Student: This site on shikimate kinase from Bacillales mixes greasy patches with charged side chains and a glycine-rich loop. How can a minibinder cover the grease while satisfying the polar groups?

The target: MANIFFIGFMGTGKSTVGRALTERIGWKFIDTDQEIVRREKRSIPEIFASQGEAYYRELESQVIADVARNDNQVVTTGGGAVLRRENLCHMRKNGFIISLHATPEAIIERVRNQSDRPLLQQGELTEQVHRLLRERAGLYDQADLIIDTTTLTVREIVEQILRAPNVPLR

The starting binder: MITEKEFLTLLFDHSDYINGDNKDMQEAIQRILKFFQKAKEKGKKSKKEEEEEEEELQPLIKEFAALFMGGMEEAEAEANQ

Tutor: We can compare each mutant with the reference, the best design so far. All structures and effects come from computational prediction, not measurement.

Student: How would E to R at position 76 change the binder's engagement?

Tutor: Predicted engagement is essentially unchanged, so the reference stays. Either side chain only grazes target Q34, which suggests that charge matters little here.

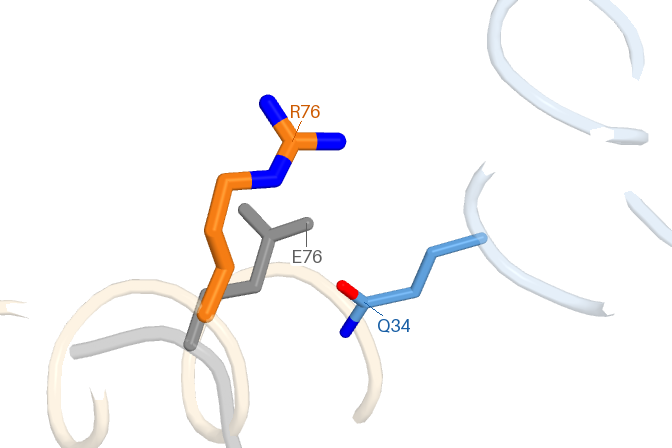
E to R at position 76 near target Q34, with the old side chain gray, the new orange and target residues blue. These views use one predicted model apiece and draw its polar contacts as dashes; the discussion ignores those that don't recur across predictions.

Student: Say whether binding rises with S to W at position 15, Q to A at 26, L to I at 33 and M to Y at 72.

Tutor: It doesn't; predicted binding falls. Binder W15 reaches target V111 and L119, but I33 loses target L120, and Y72 keeps target V37 while losing D33 and Q34. The ring may fit less well than flexible methionine, though no replacement is isolated.

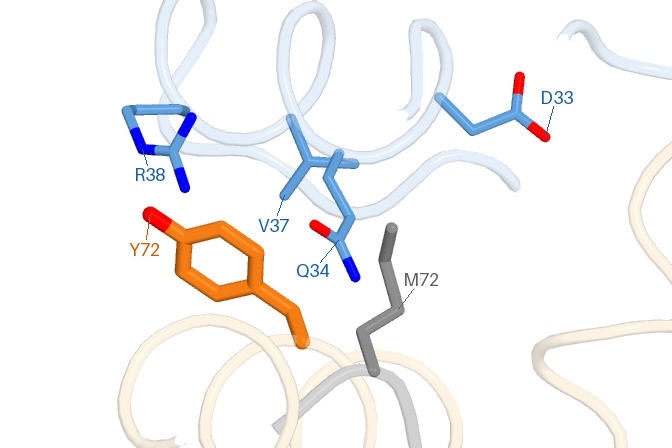
M to Y at position 72, with target D33, Q34, V37 and R38.

Student: Are T to N at position 9, L to I at 11, D to E at 13 and N to K at 80 likely to be harmful?

Tutor: Yes, together they are likely harmful. Binder D13 forms salt bridges with target R57 and R136 and hydrogen bonds with the backbone of G79 and G80. The longer E13 keeps the bridges but loses those backbone bonds, perhaps outweighing binder N9's new bonds to target E53 and R131. Binder positions 11 and 80 make no lasting contact.

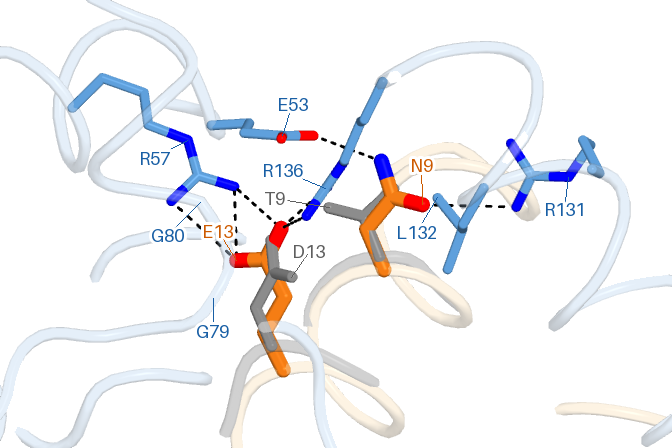
D to E at position 13 and T to N at 9, with target E53, R57, G79, G80, R131 and R136.

Student: True or false: K to I at position 5, D to E at 13, D to L at 16 and D to P at 21 weaken the binder.

Tutor: True, it is predicted to be far weaker. The mutant has no reliable modelled placement, so contacts cannot explain the loss. Binder D13 is again replaced, but the other changes could contribute.

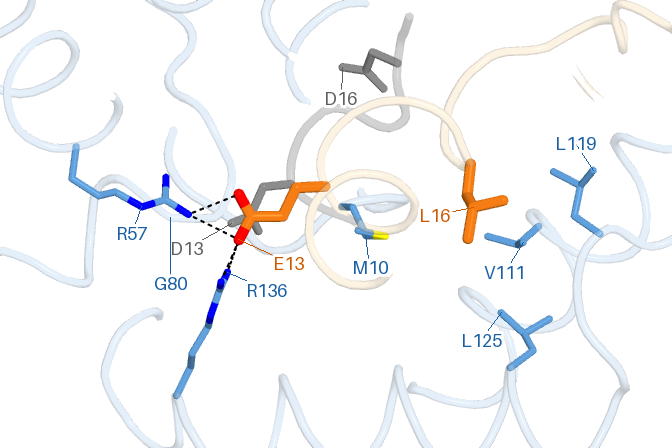
D to E at position 13 and D to L at 16, with target M10, R57, G80 and R136.

Student: Rate I to L at position 2, I to M at 18, L to Q at 33 and M to G at 69: helps, hurts or neutral?

Tutor: The set hurts predicted binding badly. Binder L2 adds target A49 to its F48 contact, but G69 gives up methionine's hold on target V37 and S43, and glycine may loosen the helix. Binder Y17 also loses its hydrogen bond to target D31.

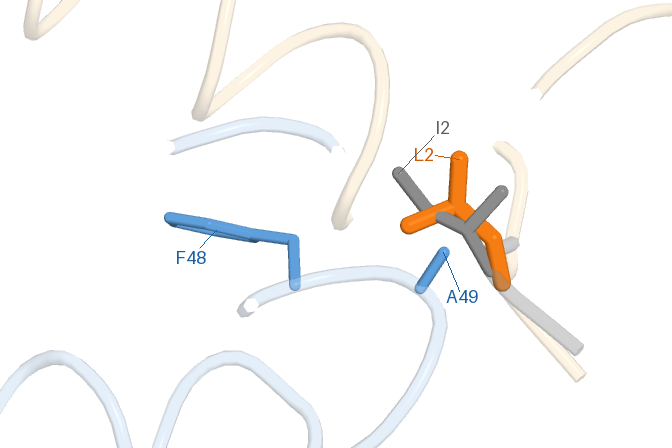
I to L at position 2, with target F48 and A49.

Student: Do K to Y at position 5, L to A at 10, F to L at 12 and F to Q at 68 make a better or worse binder?

Tutor: A much worse one, as modelled. Binder A10 and Q68 both let go of target I44 and P45, while L12 loses target L120 and L125. Shedding that hydrophobic contact plausibly outweighs binder Y5's new hydrogen bonds to target R131 and E135.

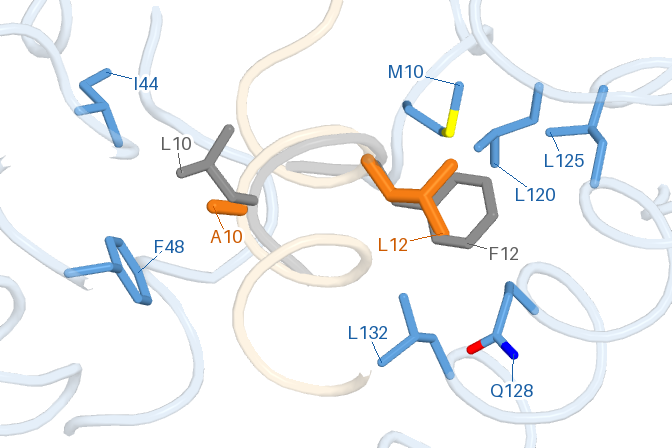
F to L at position 12 and L to A at 10, with target M10, I44, F48, L120 and L125.

Student: How would Y to I at position 17 affect engagement?

Tutor: It sharply weakens predicted engagement. Isoleucine still rests against target D33 but cannot donate tyrosine's hydrogen bond to D31. Since this replacement comes alone, the position clearly matters, probably because the hydroxyl partners that carboxylate.

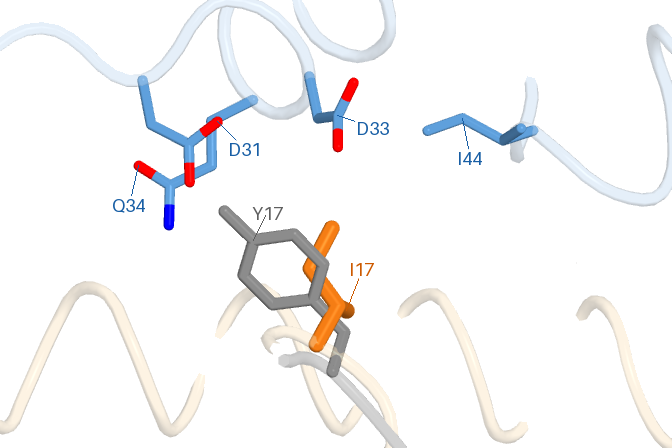
Y to I at position 17, with target D31 and D33.

Student: Does binding rise with Q to F at position 26, Q to V at 30, A to K at 65 and F to I at 68?

Tutor: No, predicted binding drops steeply. In the reference, binder Q30 bonds to the backbone of target L119, while A65 and F68 lie against target P45. The mutant's placement is too uncertain to show what goes wrong.

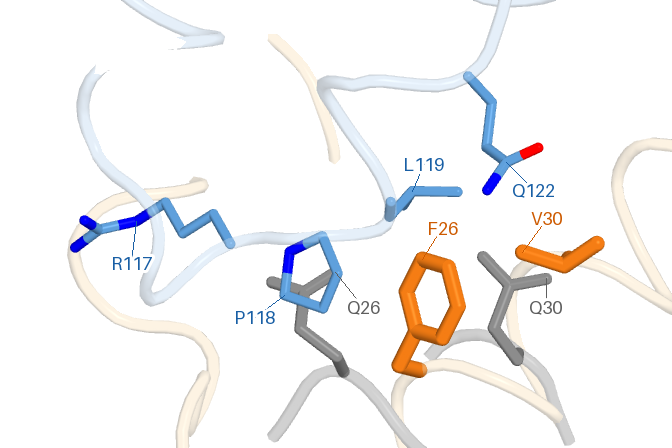
Q to F at position 26 and Q to V at 30, with target R117, P118 and L119.

Student: Are L to Y at position 8, F to I at 12, G to P at 20 and M to Q at 25 likely to do harm?

Tutor: No, they are likely beneficial, and this mutant becomes the reference. Binder I12 gives up target L120 but adds F9 and V129, so its branched shape may suit that pocket. Binder Y8 trades target L120 for E124, and P20 adds packing against target Q114 and S115, perhaps stiffening its own loop. Binder Q25 makes no persistent contact. The credit belongs to the set.

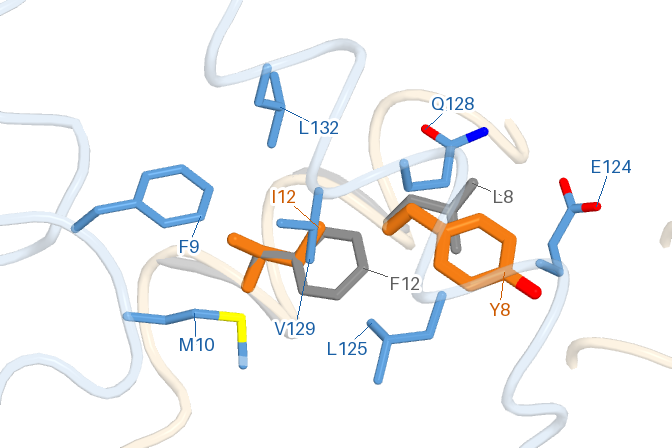
F to I at position 12 and L to Y at 8, with target F9, M10, E124, Q128 and V129.

Student: True or false: A to S at position 65 weakens the binder.

Tutor: False; predicted binding barely shifts, and alanine stays. Binder A65 already bonds to target S43 through its backbone. Serine also bonds to S43 but loses contact with E46, apparently gaining nothing overall.

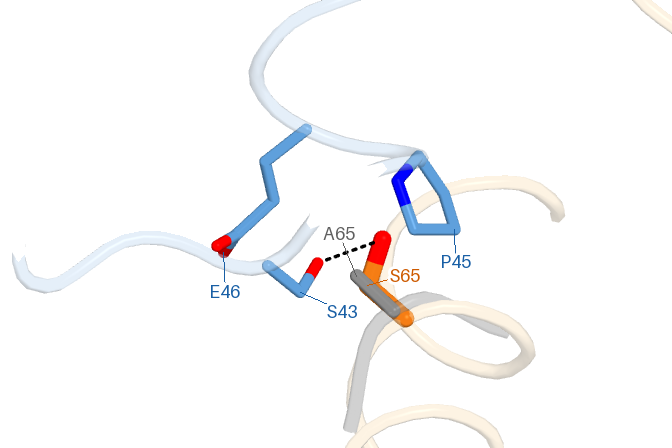
A to S at position 65, with target S43, P45 and E46.

Student: How would you rate L to W at position 33?

Tutor: Neutral in the predictions, so leucine stays. It only brushes target L120, whereas tryptophan lies against L120, Q121 and E124 and hydrogen bonds to E124. Binder A79 loses target R19, but the contacts do not clearly explain the flat result.

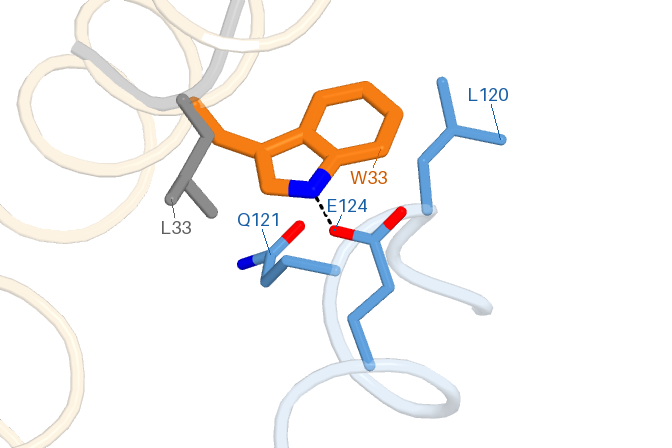
L to W at position 33, with target L120, Q121 and E124.

Student: Does F to W at position 68 give a better or worse binder?

Tutor: A better one by prediction, and it is the new reference. Tryptophan keeps phenylalanine's contacts with target I44 and P45 and extends to V37 and S43. The larger ring probably covers this mostly hydrophobic patch more fully.

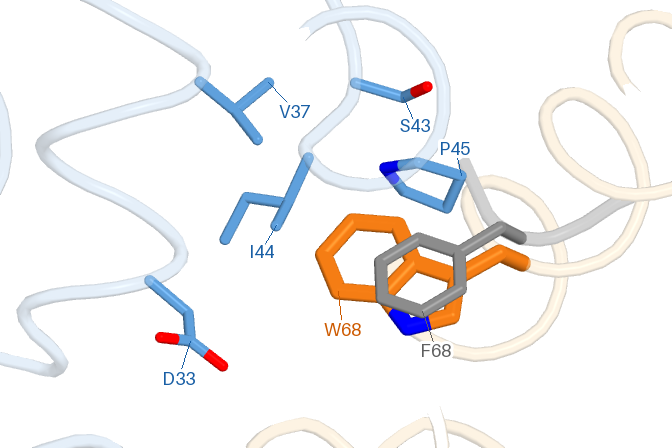
F to W at position 68, with target V37, S43, I44 and P45.

Student: How would E to S at position 4, E to L at 6, Q to N at 30 and F to E at 64 change engagement?

Tutor: They greatly weaken modelled engagement, despite removing binder acids near target E124 and E53. Binder N30 still touches target L119, but E64 scarcely reaches target P45, where phenylalanine sat, and binder L10 loses target I44. A charge beside that greasy patch is a plausible culprit.

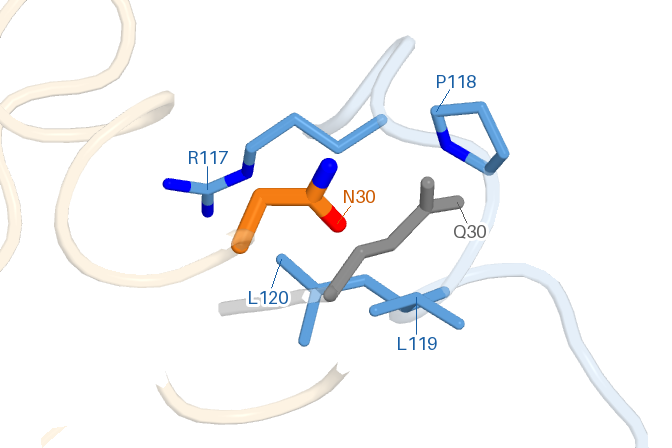
Q to N at position 30, with target R117, P118, L119 and L120.

Student: Say whether E to N at position 6, L to A at 11, Q to N at 26 and W to L at 68 raise binding.

Tutor: They don't; predicted binding is far lower. Binder L68 keeps target S43 and P45 but loses V37 and I44, consistent with this patch favoring a large ring. Binder N6 slips off target E53 and N26 moves from target L119 to R117, so the blame may be shared.

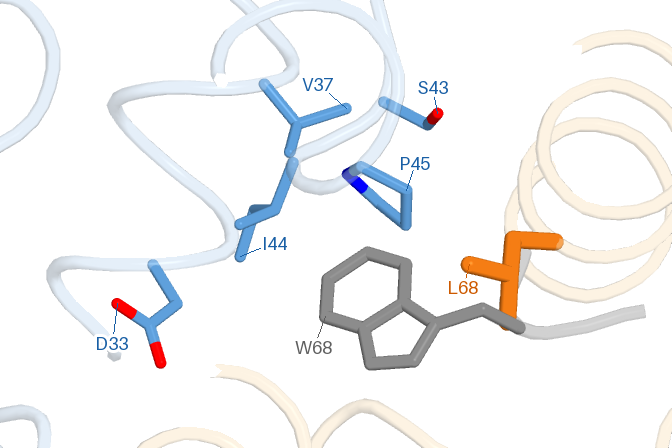
W to L at position 68, with target V37, S43, I44 and P45.

Student: Is K to P at position 44 likely to be harmful?

Tutor: No, likely neutral, and lysine stays. Neither residue settles against the target from this binder loop, which may explain the tolerance.

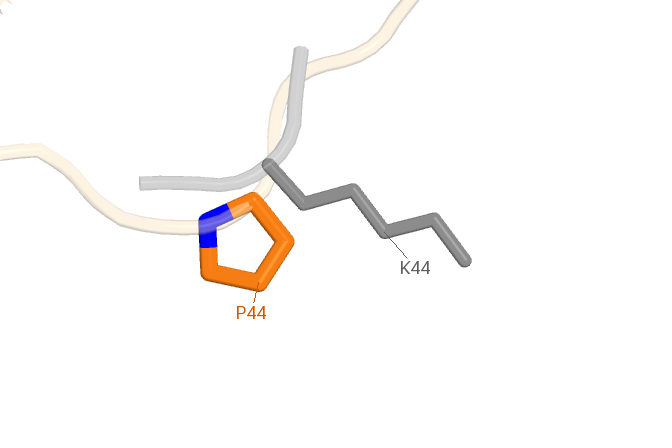
K to P at position 44, with no target residue near enough to draw.

Student: Which design is best overall?

Tutor: The one carrying Y8, I12, P20, Q25 and W68. It is predicted to bind far better than the start, with a confidently modelled interface.

Its sequence: MITEKEFYTLLIDHSDYINPDNKDQQEAIQRILKFFQKAKEKGKKSKKEEEEEEEELQPLIKEFAALWMGGMEEAEAEANQ

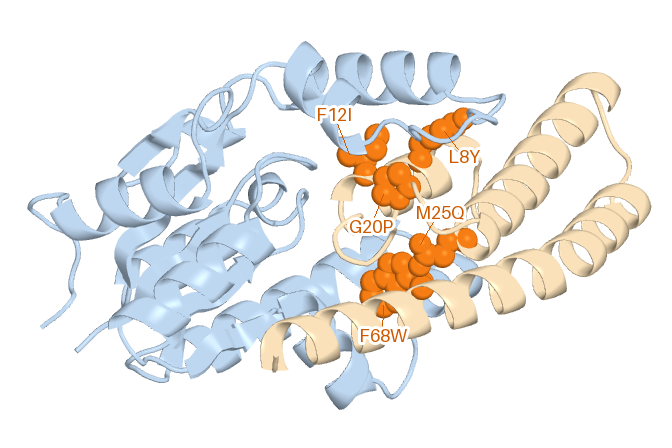
The final complex, with the target pale blue, the binder pale orange and side chains that differ from the start as orange spheres.

Student: What does this target want from a binder?

Tutor: The predictions favor precise polar anchors flanked by hydrophobic packing. Binder D13 meets target R57, R136 and the glycine loop, while binder H14 and Y17 hydrogen bond to target D33 and D31. Binder W68, supported by L10, F64 and M69, covers the target patch around V37, I44 and P45. Binder I12 fills the pocket lined by target F9, M10 and V129, with binder Y8 bonding to target E124 nearby.

The clearest evidence, from single replacements, favors tyrosine at binder position 17 and tryptophan at 68. Less certainly, the predictions argue against lengthening binder D13, or putting small or polar side chains at 10, 64, 68 and 69. The single replacements at binder positions 33, 44, 65 and 76 bring no predicted gain, even where they add contacts.